The surface this nanobody covers combines exposed hydrophobic and aromatic side chains on loops and helices with acidic residues on strands. It belongs to a polymerase nucleotidyl transferase domain-containing protein from Actinomycetes. All structures and binding outcomes here come from computation, not experiment.

Target sequence: MTIDFDTLMPQLRALCEKYDVVELSVFGSVARGSDGPDSDVDLLYLLKPDTQIGLEFFGFQEELEDLLGRKVDVVPKKYLHWFIRDAVLAEAKDLHVAA

Starting nanobody: QVQLQESGGGLVQAGGSLRLSCAASGSISSFHLMGWYRQAPGKLRELVAAILRNGMPVYADSVKGRFTISRDNAKNTVYLQMNSLKAEDTAVYYCNAFTYYPDGPIEYWGQGTQVTVSS

Here is the predicted structure of the unmutated complex.
């Protein structure tokens, strides 16, 4: 894996708390360890229940890109397409789960 | 407004092959998921293959091993290679594109292309 999530974990956790993200997972090539230097980072997120979704979503993505130094593709777990759900969840690796 | 245009349908003998194309009027890298549905007369429309923006393909069990979905970002086109075609593959095939917005998903549909598999 070209991204050291363990080193970035304190900052990643702080971003999740800032945006009321209760779960954050990585999937795709980064999760499989097959990513290249130009690969996007596929992230699956879950918001705290009853959180209103608005323009702050773009702020979360931008701060994640700044932190990781890579383009990110953020996918809401709440709206994860049923056809791909099992495939995505099978490879997903948790980065953050709120207590 | 994104437009999706299917092509490549037609009449083919059982055991034969066809390749469907779905050309988008905009960049396909803007969609989280693109895929192919099909609908035979008197049946419900079913999703048979989809491809994520990251290149991961997903298939319905009925077409696994016979159909291959792929994408070409430079041509803004998604393909469905259909091999070992059977009579039960006869249907109208629809291209679909799916993207997430903060308040929910948005879908776009093509007009459909007929595939007929003769015995």
């Amino acid at each position: 894996m070209t991204i050291d999530f363990d080193t970035l974990m304190p900052q990643l956790r702080a971003l999740c708390e800032k945006y009321d993200v209760v779960e954050l997972s990585v999937f795709g090539s980064v999760a499989r360890g097959s990513d290249g230097p130009d690969s996007d980072v596929d992230l699956l997120y879950l918001l705290k229940p009853d959180t209103q979704i608005g323009l702050e979503f773009f702020g979360f993505q931008e701060e994640l890109e700044d932190l990781l130094g890579r383009k990110v593709d953020v996918v809401p777990k709440k709206y994860l397409h049923w056809f791909i759900r099992d495939a995505v969840l099978a490879e997903a690796k948790d980065l953050h789960v709120a207590a | 407004q994104v437009q999706l245009q299917e092509s490549g349908g037609g009449l083919v003998q059982a055991g034969g092959s066809l390749r469907l194309s779905c050309a988008a009027s905009g960049s396909i890298s803007s969609f989280h998921l693109m895929g192919w549905y099909r609908q035979a007369p008197g049946k419900l429309r079913e999703l048979v293959a989809a491809i994520l923006r990251n290149g991961m393909p997903v298939y319905a069990d009925s077409v696994k091993g016979r159909f291959t979905i792929s994408r070409d970002n430079a041509k803004n086109t998604v393909y469905l290679q259909m091999n070992s075609l059977k009579a039960e593959d006869t249907a109208v095939y629809y291209c679909n594109a799916f993207t997430y917005y903060p308040d929910g998903p948005i879908e776009y549909w093509g007009q459909g292309t007929q595939v007929t598999v003769s015995s």

Numbering is sequential along each chain, with no antibody scheme. Each variant is made from the baseline, meaning the best design so far.

A50P, in CDR2, is predicted to weaken binding. The alanine rests against target F83, and the proline variant cannot be placed confidently. Proline removes a backbone NH and restricts the chain, so it may distort this part of the binder.

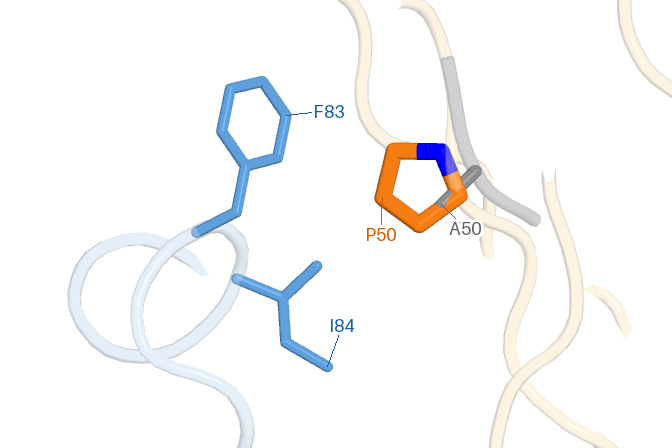
A50P beside target F83 and I84, with the old side chain gray, the new one orange and target residues blue. Here and below, any dashes link polar atoms that lie close in one sampled model; a bond that most other predictions lack is treated as absent in the text.

Y100N, in CDR3, is inferior by the score. The tyrosine lies across target V75, P76, Y79 and L80 and hydrogen-bonds to the backbone of Y79 and H81. No reliable pose emerges for asparagine, which is probably too small and polar to cover that patch.

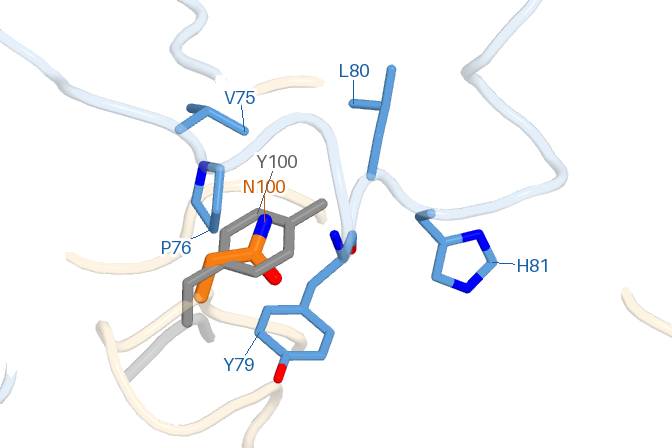
Y100N with target V75, P76, Y79, L80 and H81.

H32E, in CDR1, leaves predicted binding about level and is not kept. A hydrogen bond to target D73 gives way to two negative charges close together. That looks unfavorable, so the contacts do not explain the tolerance.

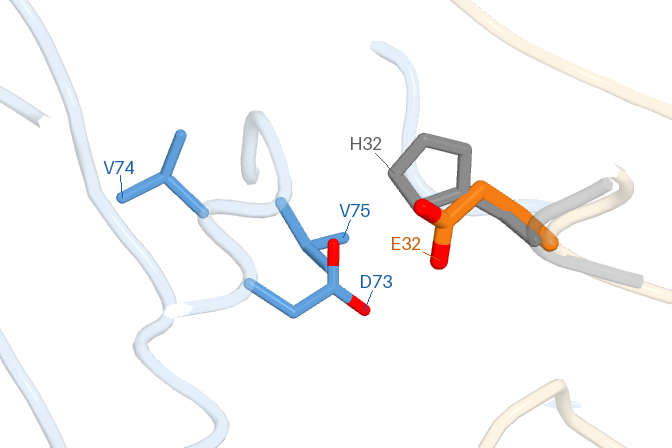
H32E near target D73, V74 and V75.

P105V, in CDR3, roughly ties by the score, and the baseline stays. Valine only grazes target Y79, where proline sits against it, but the backbone of binder D103 gains a hydrogen bond to Y79. The two effects may cancel.

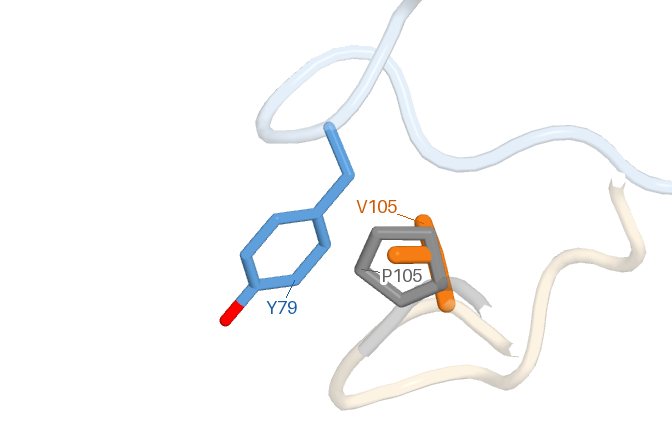
P105V beside target Y79.

R53K, N54E and Y100F together are predicted to destabilize the complex. In the baseline, binder R53 forms a salt bridge with target D73, and binder N54 hydrogen-bonds to target D42. Glutamate could repel D42, and phenylalanine lacks tyrosine's hydroxyl, but the pose is uncertain and no single change can be blamed.

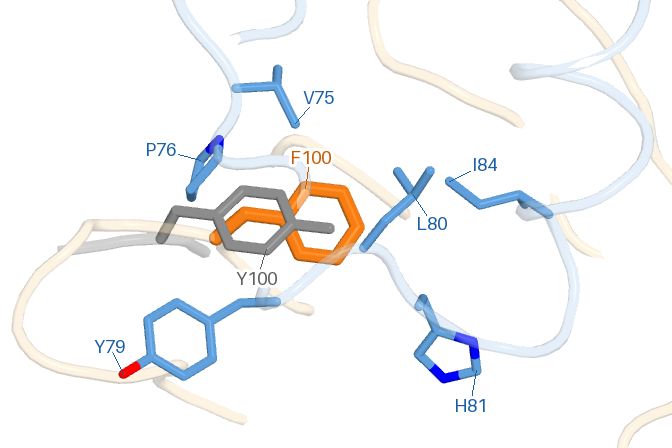
Y100F among target V75, P76, Y79, L80, H81 and I84.

L52F, in CDR2, gives a predicted loss. Leucine contacts target I84, while the variant has no dependable placement. The rigid, larger ring may fit this spot less well, despite being hydrophobic too.

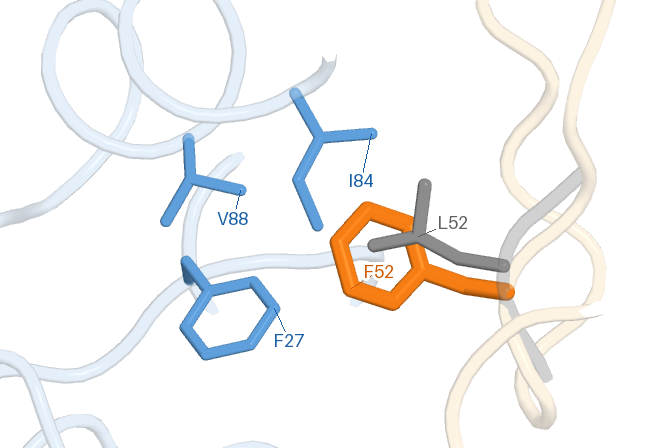
L52F with target F27, I84 and V88.

Combining H32R, Y100F and D103I is inferior by the score. This replaces the histidine bonded to target D73, removes the binder's Y100 hydroxyl and puts a hydrophobic side chain at the fringe of target Y79. The modelled complex is too uncertain to show which matters.

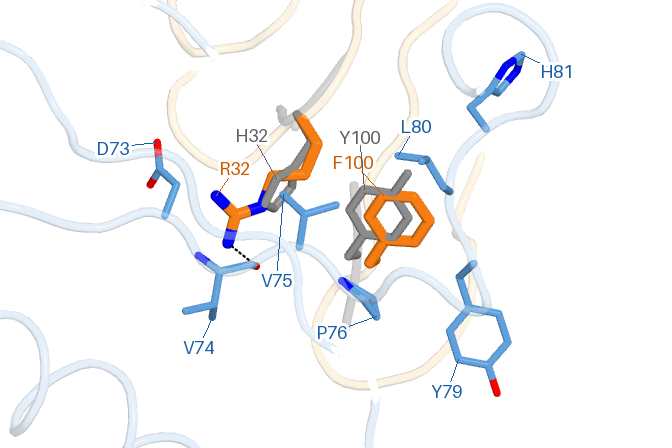
Y100F and H32R along target D73 to P76 and Y79 to H81.

L33P, L52I and N54I are jointly predicted to weaken binding. In the baseline, binder L33 touches target H81 and I84, and binder L52 also meets I84. There is no trustworthy new pose, though proline could strain CDR1, and isoleucine cannot reproduce the N54 side chain's polar pairing with target D42.

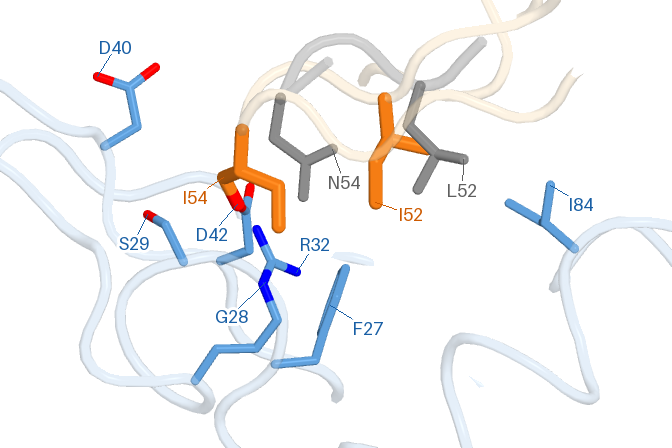
N54I and L52I near target F27, D42 and I84.

L52F with Y59K and D103N is a predicted loss, again without a settled pose. Binder Y59 and D103 only brush target F83 and Y79, respectively. L52F is unfavorable alone and may be enough to account for the result.

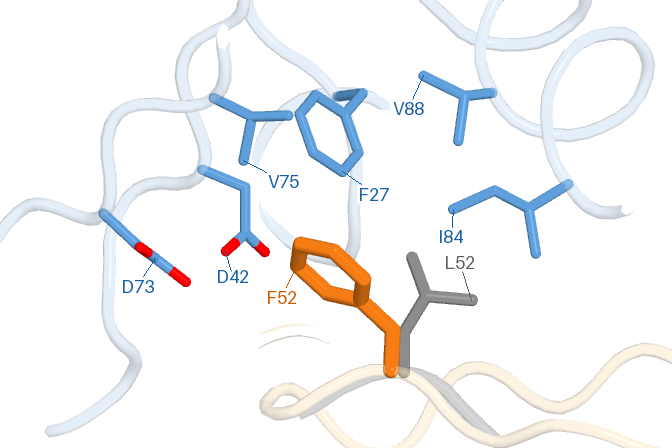
L52F with target residues including F27, V75, I84 and V88.

Y59L, F98E and P105V together bring a large predicted gain and become the baseline. Binder position 59 still only skims target F83, E98 retains little of the phenylalanine's contact with target H81, and V105 has no steady partner. Elsewhere, binder framework Y37 gains a hydrogen bond to H81, and CDR2 M56 settles against target A87 and E91. Binder L47 loses target W82, and binder Y100 loses its contacts with target Y79.

The binder seems to reseat itself, perhaps because removing the F98 ring lets Y37 reach the histidine. P105V alone is neutral in the starting design, but the credit within this combination cannot be assigned.

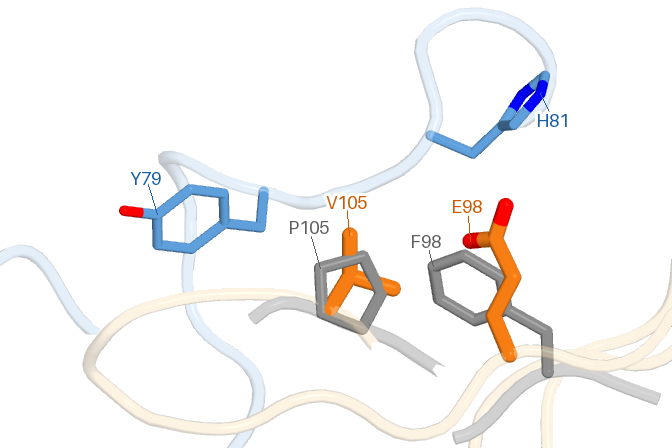
F98E and P105V beside target Y79 and H81.

E98F, Y100S and D103S are predicted to destabilize this new complex. The restored F98 meets target H81 again, and the bond from binder Y37 disappears, consistent with the two competing. Binder S100 touches target P76 and Y79 but gives up V75, L80 and the H81 backbone bond. Binder S103 loses target I53 and the bond to Y79. Any of these losses could outweigh the packing gained elsewhere, including on target W82 and F83.

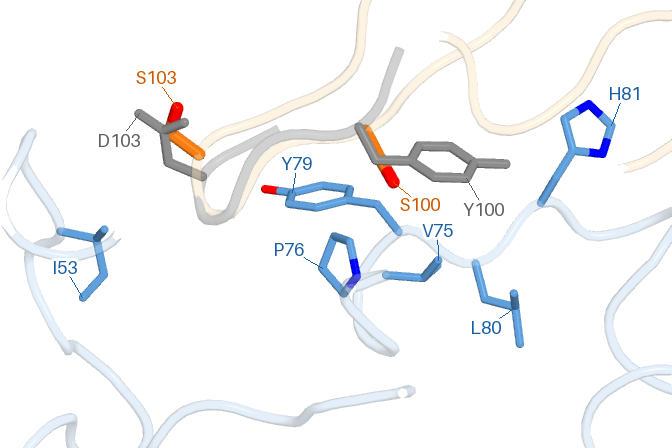
Y100S and D103S with target I53, V75, P76 and Y79 to H81.

H32E on the current baseline makes no real difference by the score and is set aside. Here the histidine sits only loosely near target D73, V74 and V75. Glutamate leans on V75, which may offset bringing its charge close to D73.

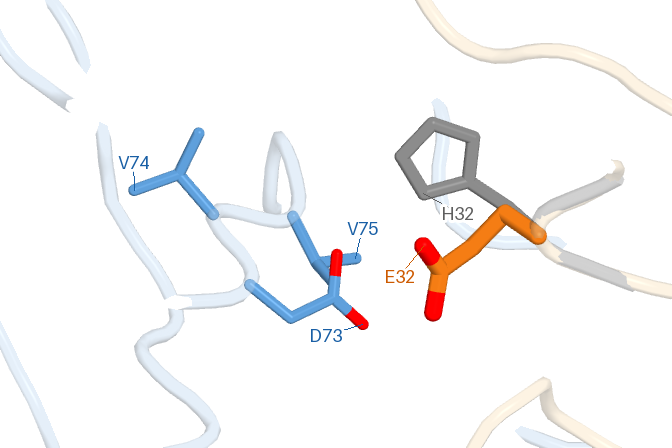
H32E alongside target D73, V74 and V75.

N54Y, in CDR2, produces a large predicted loss. Tyrosine reaches target F27, G28 and D42 and hydrogen-bonds to E91, but the asparagine's bond to D42 is gone. Binder L52, M56 and Y100 also lose contact with target F27, E91 and L80, respectively, although binder H32 regains its bond to target D73. The bulky ring appears to make its own contacts at the expense of the surrounding fit.

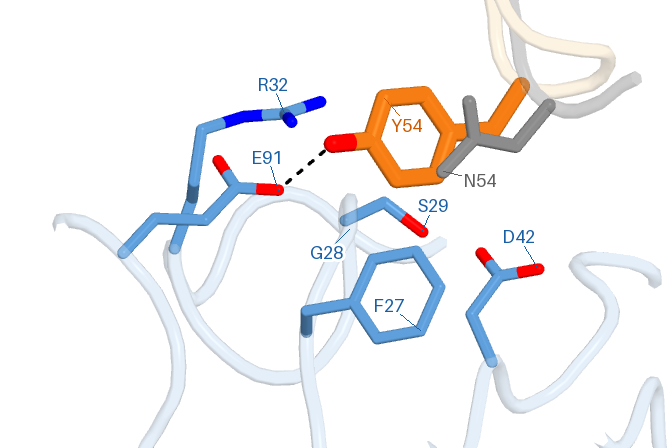
N54Y among target F27, G28, S29, R32, D42 and E91.

L52F, retried alone on this baseline, is predicted to weaken binding. The ring keeps leucine's contacts with target F27 and I84 and adds V75, while binder H32 bonds to target D73. These contacts do not explain the loss, but it agrees with the earlier result for this change.

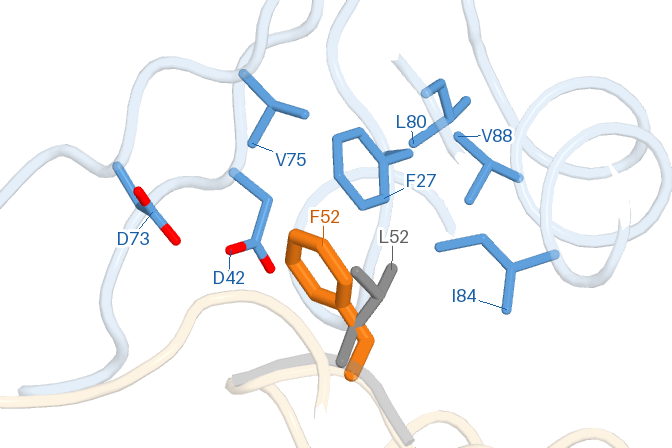
L52F surrounded by target residues including F27, V75, L80 and I84.

P102Y, in CDR3, is predicted to strengthen binding and is carried forward. Proline touches target I53 and F57. Tyrosine instead spreads over target L47, G54, F57 and F58 and hydrogen-bonds to the G54 backbone, while neighboring binder Y101 picks up target F58. A ring with a polar tip plausibly suits this patch, where hydrophobic side chains lie beside an accessible backbone.

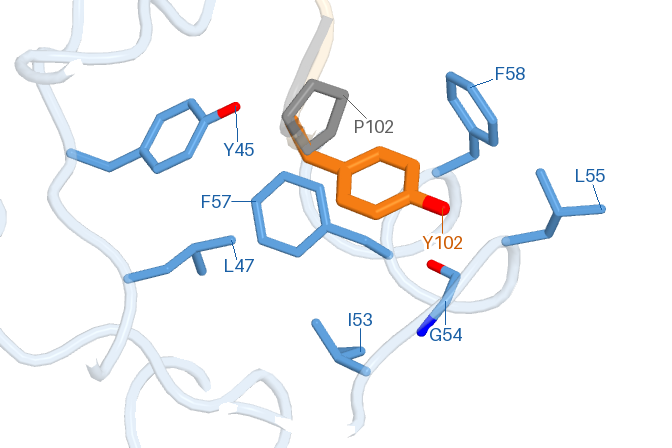
P102Y with target Y45, L47, I53, G54, L55, F57 and F58.

Y100F, Y102S and G104H together are far inferior by the score. Binder F100 keeps target V75 and P76 but loses L80 and the H81 backbone bond. Binder S102 bonds to the backbone of target I53 but abandons the aromatic patch, and binder Y101 loses target F58. H104 finds no stable partner, where glycine lightly touches target Y79. Losing both tyrosines is a likely cause, though the changes are not separated.

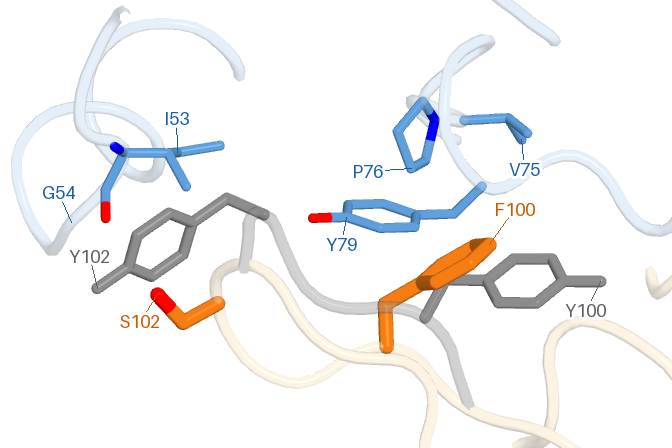
Y102S and Y100F near target I53, G54, V75, P76 and Y79, with the old binder laid onto the new pose.

P57A, in CDR2, is superior by the score and joins the baseline. Neither residue makes lasting contact with the target. Elsewhere, binder R53 adds packing against target D73 and binder Y102 bonds to the backbone of target L55, while binder L52 loses target F27. The effect is presumably indirect, with removal of the proline letting CDR2 adjust.

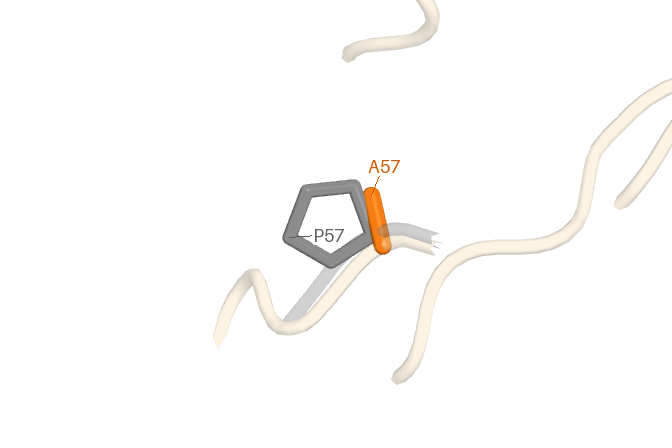
P57A, with no target residue close enough to be drawn.

The best design overall carries P57A, Y59L, F98E, P102Y and P105V. It is far superior to the start by the score, and its interface is predicted with confidence.

Its sequence: QVQLQESGGGLVQAGGSLRLSCAASGSISSFHLMGWYRQAPGKLRELVAAILRNGMAVLADSVKGRFTISRDNAKNTVYLQMNSLKAEDTAVYYCNAETYYYDGVIEYWGQGTQVTVSS

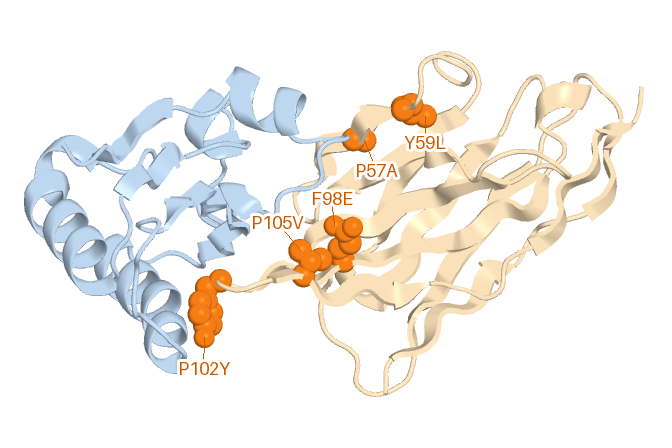
The whole final complex, with the target pale blue, the binder pale orange and side chains that differ from the start as orange spheres.

For this target, the predictions favor two CDR3 tyrosines that combine packing with hydrogen bonds to the target backbone. Binder Y100 covers target V75, P76 and L80 and bonds to H81, while binder Y102 covers target L47, G54, F57 and F58 and bonds to L55. Around target F83 and I84, the favored design offers nonaromatic hydrophobic side chains at binder L33, L47, A50, L52, M56 and V58. Its polar anchors are binder R53 and H32 on target D73, binder N54 on target D42, and binder Y37 on target H81, the last appearing with glutamate at binder position 98. Binder position 32 tolerates glutamate, and position 57 does better with alanine than proline.

The predictions argue against proline at binder position 50, phenylalanine at 52, tyrosine at 54 and small polar replacements for the two CDR3 tyrosines. Extra bulk is predicted to help at the target's F57 and F58 patch but to hurt at binder positions 52 and 54, even when it adds contacts.